# A nanobody against an Arthrobacter HPt domain-containing protein

The target is an HPt domain-containing protein from Arthrobacter.

Target sequence: MAALPAAAPLVDPAALQDLGVQLDSPAVAKGFARDYTKMWDQRYRSLASALERGDLAGSMDAVLSLKTSSAMVGGLRLAQLAGELEGALRAGDMDHALSLLHDVAERGDETVDELQFSYVLWES

Starting nanobody, numbered sequentially along the chain: QVQLQESGGGLVQAGGSLRLSCAASGNISGITIYGWYRQAPGKEREFVAGIRGDRTLYADSVKGRFTISRDNAKNTVYLQMNSLKPEDTAVYYCAAIRRRSIDAYWGQGTQVTVSS

Structure prediction before any mutation:
């Protein structure tokens, strides 16, 4: 059995550094984090609306976008939740997917607050 | 609005200690982040330390020597500065930032001078 970490970090600071290298621009990576923080409320509302309508295709598109963007900014807990939500959607379990929305909202709010504190604030 | 009042600056010999205080008043219910910044003559203002809830962050140049803390009952933020060096000489500013805001409220600053 693999050793479990004490607690997964809310935001992994190495992820934005890696993104800056991948994009050949630390400034572009920081802009991505700022945009992610700015767009969070809209992203969440779009996901929740699609799930509440039973729109499987729209829900899948939203959750995959959430999973990818969260991983890029180092939001590991949120990316994990998006993966769980993706799994529920692929299983056709809309009730389980809906049951995850509260956790997604809370982890998302915590993620953008941490991005403000750890990355966006220092560039003020 | 929000008023920040710094105190505790002064002259101290290298190796000494000082404790800065920043009392916050006014409409502070939405403030989630407090920080300390400093500006030495001829240099740009730089980050020193920040606090949000129980999370703290420090500039590398002060890590291990400075400690930021908060007394929620008094709405006061502290910067304990130990093992002071002449390079720490600067005007120190308290900052307060609302959740999700990019704008800070600033104090007037307090002078810290470290003599060799």
């Amino acid at each position: 059995m693999a050793a479990l970490p004490a607690a997964a970090p809310l935001v992994d600071p190495a992820a934005l550094q890696d993104l800056g290298v991948q994009l050949d621009s630390p400034a572009v990576a920081k802009g991505f984090a700022r945009d992610y923080t700015k767009m969070w409320d809209q992203r969440y509302r779009s996901l929740a609306s699609a799930l509440e309508r039973g729109d499987l295709a729209g829900s899948m598109d939203a959750v995959l976008s959430l999973k990818t963007s969260s991983a890029m900014v180092g939001g590991l807990r949120l990316a994990q939740l998006a993966g769980e939500l993706e799994g529920a959607l692929r299983a056709g379990d809309m009730d389980h997917a809906l049951s995850l929305l509260h956790d997604v909202a809370e982890r998302g709010d915590e993620t953008v607050d941490e991005l403000q504190f750890s990355y966006v604030l220092w560039e003020s | 609005q929000v008023q920040l009042q710094e105190s505790g600056g002064g002259l101290v010999q290298a190796g000494g200690s000082l404790r800065l205080s920043c009392a916050a008043s006014g409409n502070i219910s939405g403030i989630t982040i407090y920080g300390w910044y400093r500006q030495a003559p001829g240099k740009e203002r730089e980050f020193v330390a920040g606090i949000r809830g129980d999370r703290t962050l420090y500039a590398d140049s002060v890590k291990g020597r400075f400690t930021i803390s908060r007394d929620n009952a008094k709405n006061t933020v502290y910067l304990q500065m130990n093992s002071l060096k002449p390079e720490d000489t600067a005007v120190y500013y308290c900052a307060a930032i609302r959740r999700r805001s990019i704008d800070a409220y600033w104090g007037q600053g307090t002078q810290v001078t470290v003599s060799s």

Every structure and every effect on binding described here was computed by a predictive model, and none was measured.

## CDR3 and the face around target F117

In trial 1, I97M/I102V in the nanobody's CDR3 was predicted to strengthen binding. M97 lay against target L121, as the isoleucine had. I102 had only grazed target R34, whereas V102 packed against target R34, K38 and V120, and framework Y37 gained a hydrogen bond to the backbone of target L121. The smaller valine may have let the loop settle closer, though either mutation could have contributed. This pair became the baseline.

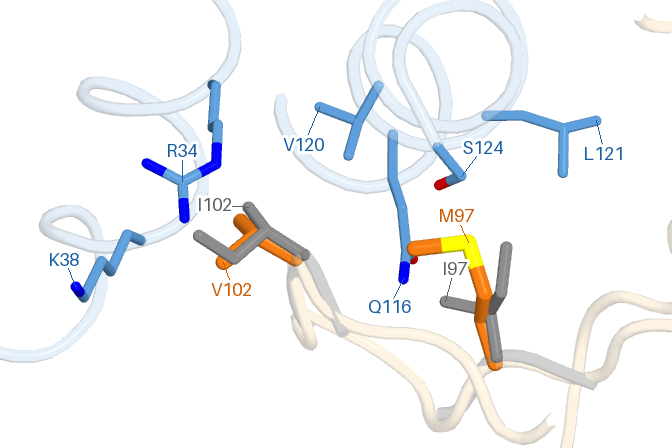
I97M/I102V near target R34, K38, V120 and L121, with the old binder laid onto the new pose, old side chains in gray, new ones in orange and target residues in blue. These views use one predicted model apiece and draw its polar contacts as dashes; a bond that most other predictions lack is treated as absent in the text.

Trial 2 combined T32L in CDR1 with G50I in CDR2, and predicted binding was greatly reduced. T32 had made no stable contact, while G50 had sat at the margin of target F117 and L121. The variant could not be placed with confidence. A branched side chain might not fit where glycine had been, but the pair alone could not establish that.

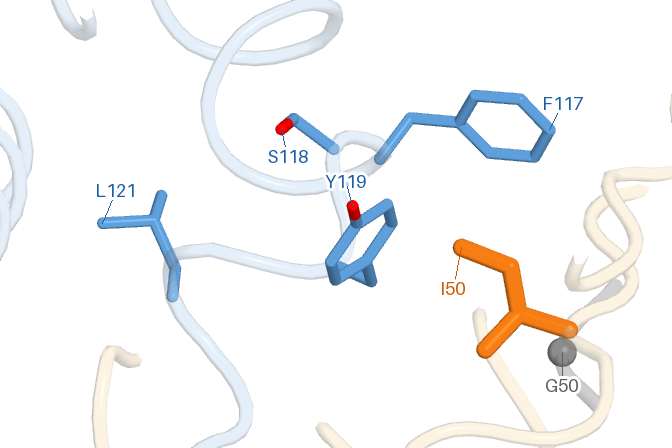
G50I with target F117, S118, Y119 and L121.

R55D/S101E, in trial 3, was predicted to be advantageous and became the baseline. In CDR2, D55 still rested on target F117 but gave up the arginine's salt bridge to target E114, and nanobody R52 lost its packing on target D113. In CDR3, E101 kept the serine's backbone hydrogen bond to target Q116. These contacts did not explain the gain, but they suggested that a salt bridge from position 55 was dispensable.

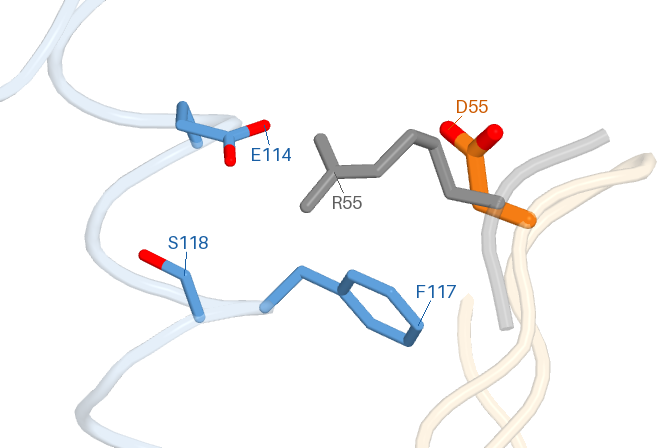
R55D with target E114, F117 and S118.

Trial 4 introduced R52T/T56V into CDR2 and was predicted to weaken binding. R52 had paired with target E114, hydrogen-bonded to the backbone of target D113 and packed on target F117. Threonine, short and uncharged, kept only the F117 contact, and packing by nanobody D55 and R99 also lapsed. Position 56 stayed peripheral with either residue, so losing the arginine was the likelier cause.

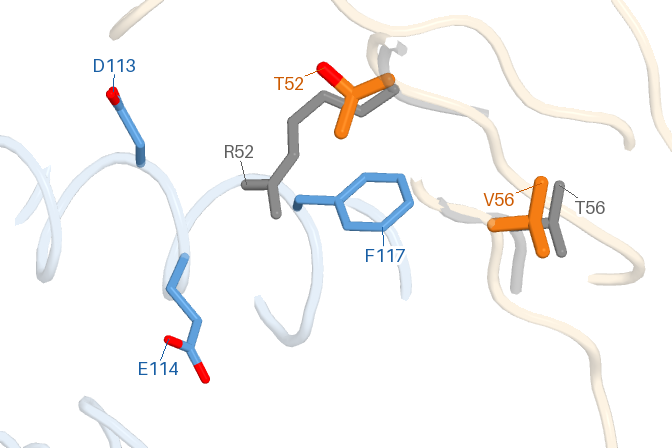
R52T/T56V with target D113, E114 and F117.

## CDR3 near target R34 and Q116

Predicted binding was reduced in trial 5 by E101S/V102I, which restored two starting residues. The hydrogen bond from position 101 to target Q116 survived, as a backbone interaction can. V102 had made a backbone hydrogen bond to target R34 and packed against target R34, T37, K38 and V120, but I102 retained only the packing on R34 and K38. This again pointed to a better fit for valine, without excluding a role for the glutamate.

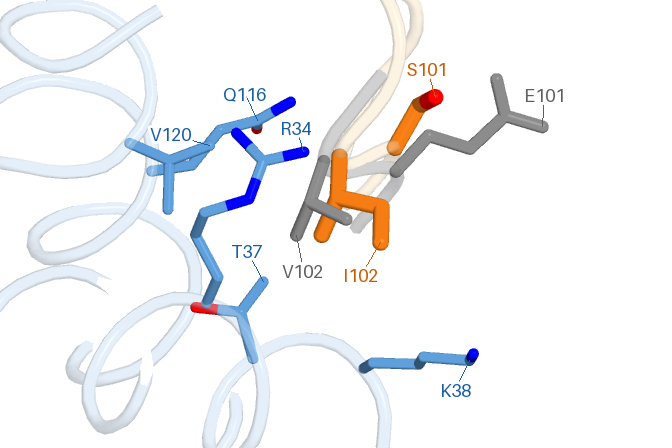
E101S/V102I with target R34, T37, K38, Q116 and V120.

The R98N/D103E pair of trial 6 was predicted to be severely damaging, and no reliable pose emerged. In the baseline, R98 had made a backbone hydrogen bond to target Q116, and D103 a salt bridge to target R34. Glutamate preserved the charge but added length, while asparagine might have altered the loop's shape. Neither explanation could be checked without a pose.

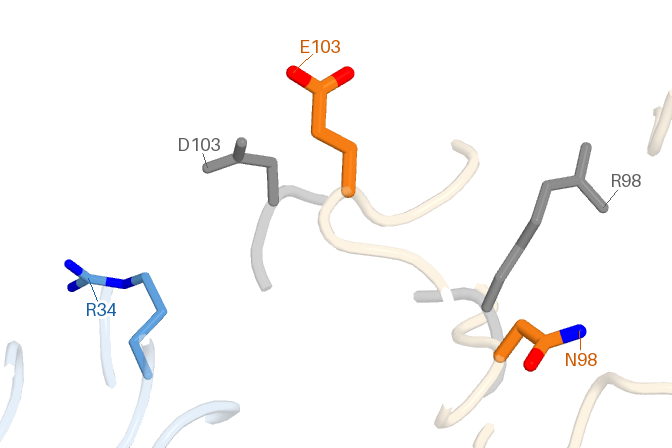
R98N/D103E with target R34.

## CDR2 and the acidic patch around target D113

Trial 7 placed G50W/Y58R in CDR2 and was predicted to weaken binding drastically. G50 had only brushed target F117 and L121, and Y58 had done the same to target W122. With so little direct contact to lose, crowding by the tryptophan was a plausible cause, although the modelled complex was too uncertain to show it.

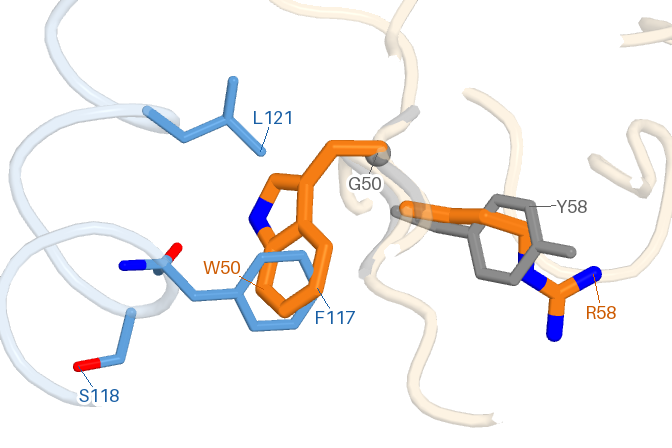
G50W/Y58R, with the variant laid onto the earlier design's pose, beside target F117, S118 and L121.

With G50S/R99M in trial 8, predicted binding was again much reduced. S50 packed on target F117, while M99 lost the arginine's salt bridge and packing with target D113. The pose shifted: nanobody T32 and R52 made new polar contacts to target D113 and M97 reached target W122, but I33 and F47 came off target L121, and Y37 off target S124. Even serine may have been too large at position 50, though the lost charge was a competing explanation.

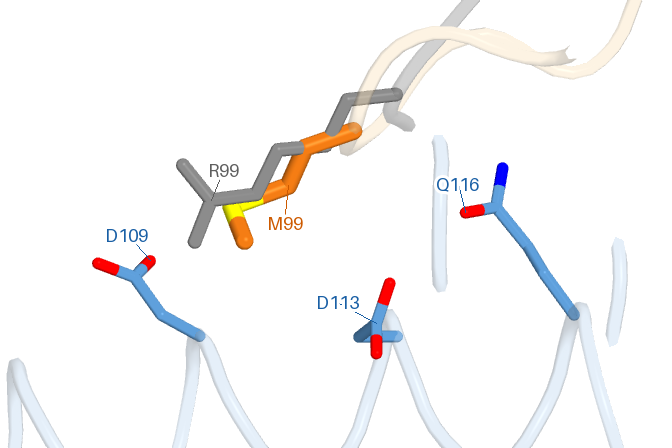
R99M with target D109, D113 and Q116.

Trial 9, R99K/R100K, was predicted to be damaging despite conserving both charges. K99 held the salt bridge to target D113 but no longer packed there. R100 had bridged target D41, D109 and D113, and made a backbone hydrogen bond to target Q116. K100 kept only the bridge to D109 and the packing on target D109 and V112. Arginine's broad guanidinium group can engage several carboxylates at once, which probably suited this acidic cluster better than lysine's single amine.

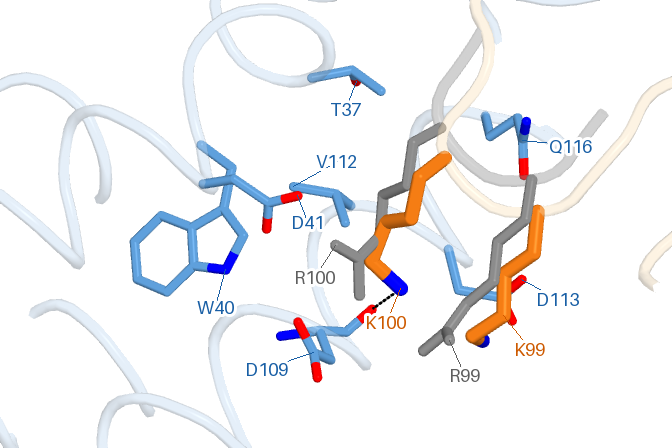
R99K/R100K with target D41, D109, V112, D113 and Q116.

For D55W/M97R in trial 10, predicted binding was sharply reduced and the nanobody's placement was uncertain. D55 had lain against target F117, and M97 against target L121. Putting a charge against that leucine would probably be costly, but the bulk of W55 could also have interfered.

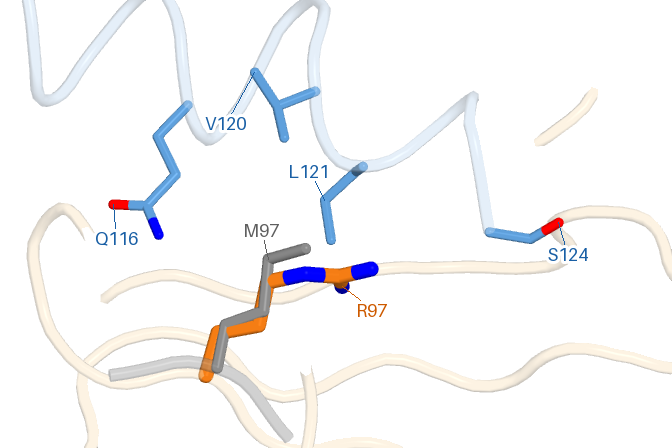
M97R with target Q116, V120, L121 and S124.

Trial 11 paired I51M with R100Y and was predicted to be strongly damaging. Position 51 remained on the fringe of target F117. Y100 packed on target W40 and V112 and hydrogen-bonded to target D109, but the arginine's salt bridges and its backbone bond to target Q116 were gone. Nanobody L57 and R99 also lost packing, while R52 gained some. An aromatic ring apparently could not replace a positive charge among these aspartates.

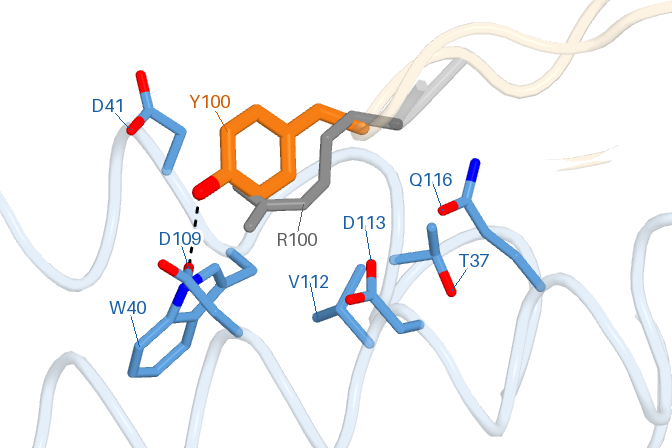
R100Y with target W40, D41, D109, V112, D113 and Q116.

## The rim and the target's C-terminal helix

I51V/D103R was predicted to weaken binding in trial 12. V51 was as peripheral as the isoleucine had been. Reversing the charge at position 103 removed the salt bridge to target R34 and left R103 just grazing target E123. Nanobody I33 and Y37 lost contacts with target L121, and L57 with target W122. Repulsion from R34 may have disturbed the seating of the wider interface.

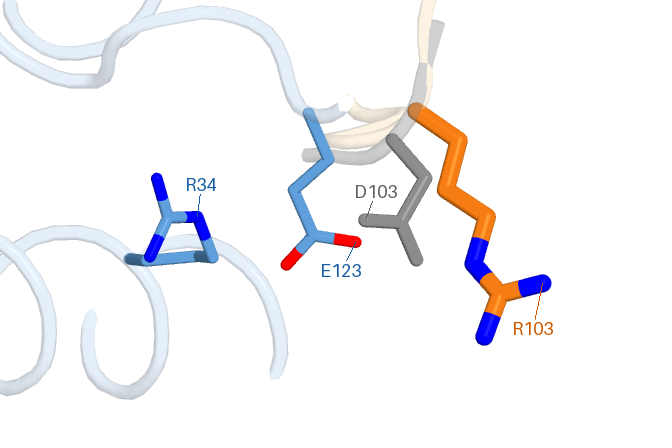
D103R with target R34 and E123.

In trial 13, predicted binding was greatly reduced by R52M/L57F. F57 packed on target F117 and W122 just as leucine had. M52 lay against target D113 and F117 but could make neither the salt bridge to target E114 nor the hydrogen bond to the D113 backbone. Nanobody R99 lost packing, and new contacts from M97 and W106 did not compensate. As with threonine, the missing polar interactions at position 52 seemed the likeliest cause.

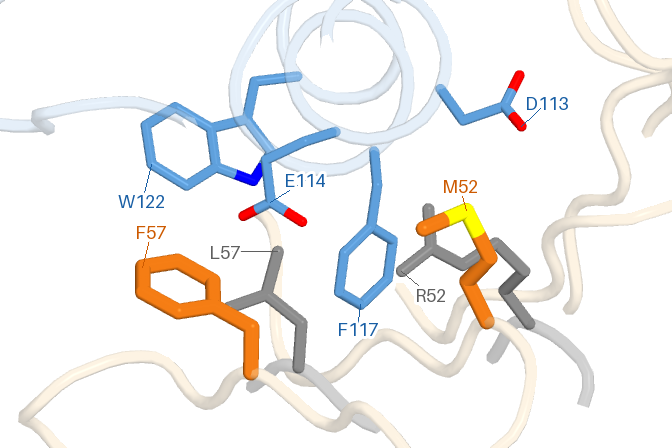
R52M/L57F with target D113, E114, F117 and W122.

Trial 14 brought D55R/R99Y, which was predicted to be damaging. R55 regained its salt bridge to target E114, but R52 lost its own, as though the arginines competed for the carboxylate. Y99 gave up the salt bridge to target D113 and only skimmed the surface. Extra packing by nanobody R52 and M97 was evidently not enough to offset this.

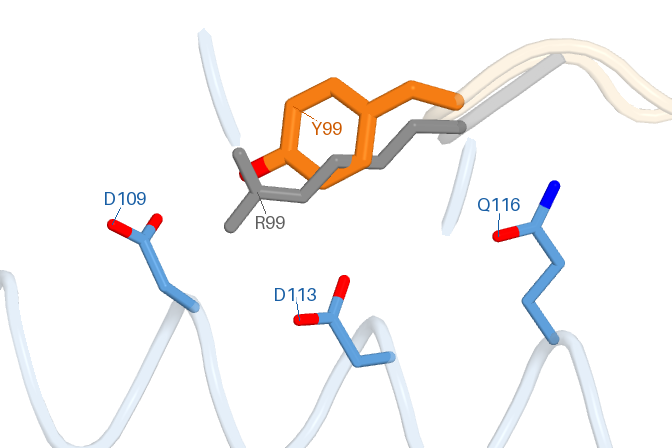
R99Y with target D109, D113 and Q116.

R98L/R100L, in trial 15, was predicted to weaken binding severely. L98 preserved the backbone hydrogen bond to target Q116. L100 kept only the packing on target V112, leaving the acidic cluster without its main partner, although nanobody R99 picked up a bridge to target D109. This fitted the lysine and tyrosine results: the more of R100's charge interactions a replacement lost, the worse it tended to fare.

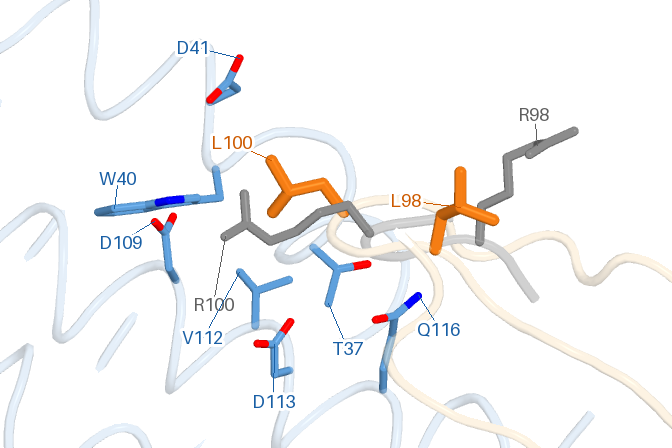
R98L/R100L with target D41, D109, V112, D113 and Q116.

## CDR1 and the flanks of the interface

Trial 16 combined T32L with A104L in CDR3, and predicted binding was improved. T32 had hardly reached target Q116, whereas L32 packed on target D113 and Q116. L104 met target S124, where alanine had made no lasting contact. Nanobody M97 added packing on target V120, and R100 traded packing on target D109 for target W40 and D41. The longer side chains probably filled unused space at the edges, and both were carried into the baseline. The result also made G50I the likelier culprit in trial 2, although the background had changed.

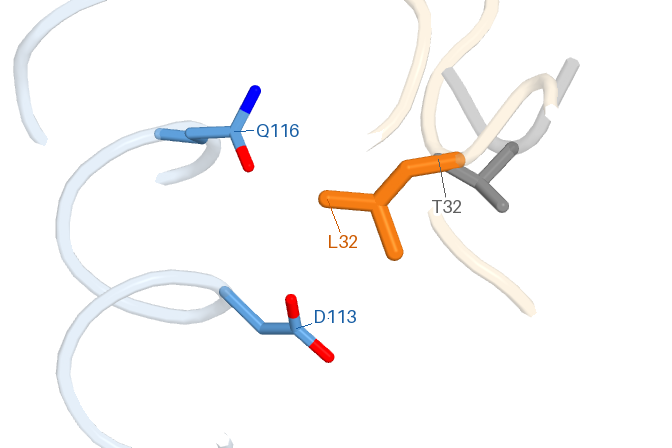
T32L with target D113 and Q116.

Trial 17 applied D55R/R99Y to this new baseline, where it was predicted to be severely damaging. Once more R55 took the salt bridge to target E114 from R52, which now paired with target D113, and Y99 lost its bridge to D113. L32 also came away from target D113 and Q116, which may explain why the penalty was larger than in trial 14.

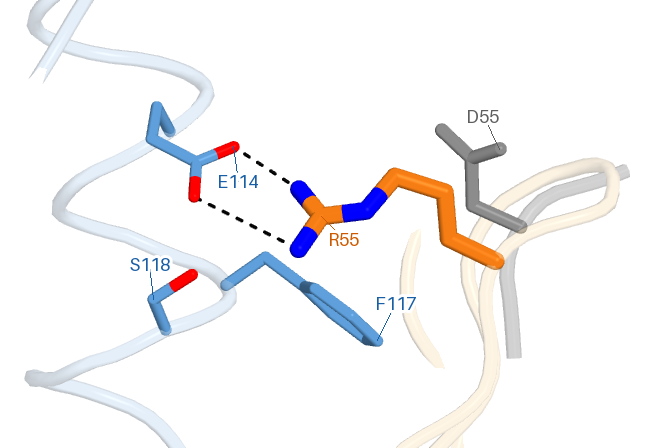
D55R with target E114, F117 and S118.

## The complex and the target's preferences

The best design was that of trial 16, carrying T32L/R55D/I97M/S101E/I102V/A104L. Its predicted binding was greatly improved over the start, and its interface was modelled with confidence.

Final nanobody: QVQLQESGGGLVQAGGSLRLSCAASGNISGILIYGWYRQAPGKEREFVAGIRGDDTLYADSVKGRFTISRDNAKNTVYLQMNSLKPEDTAVYYCAAMRRREVDLYWGQGTQVTVSS

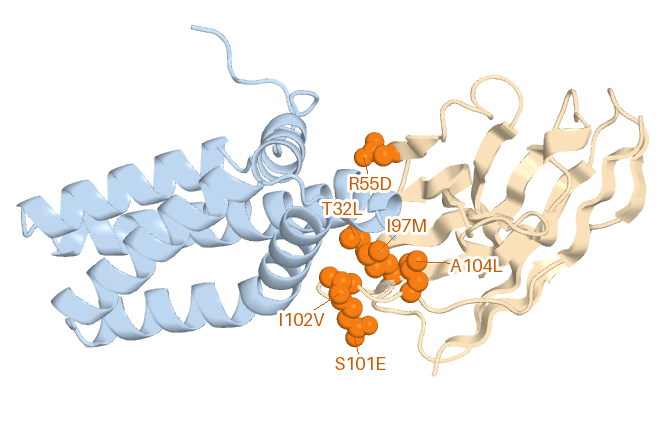
The whole final complex, with the target in pale blue, the nanobody in pale orange and side chains that differ from the start as orange spheres.

Because mutations always came in pairs, preferences at single positions remain inferences. The predictions favor arginines facing the target's acidic residues: nanobody R100 against D41, D109 and D113, R99 against D113, and R52 against E114. Beside them, they favor hydrophobic cover for target F117, V120, L121 and W122, supplied by nanobody I33, Y37, F47, L57 and M97. The CDR3 backbone at positions 98, 100 and 101 should stay within hydrogen-bonding reach of target Q116. Near target R34 they favor a compact valine at nanobody position 102 and an aspartate at 103. The best design also had leucines at 32 and 104 to extend the edges, along with D55 and E101, whose benefit the contacts did not explain.

The predictions argue against any side chain at nanobody position 50, a positive charge at 97 or 103, and an arginine at 55 that could compete with R52. They also disfavor replacing R52, R99 or R100, since every such variant had weaker predicted binding, even the one with lysines at 99 and 100.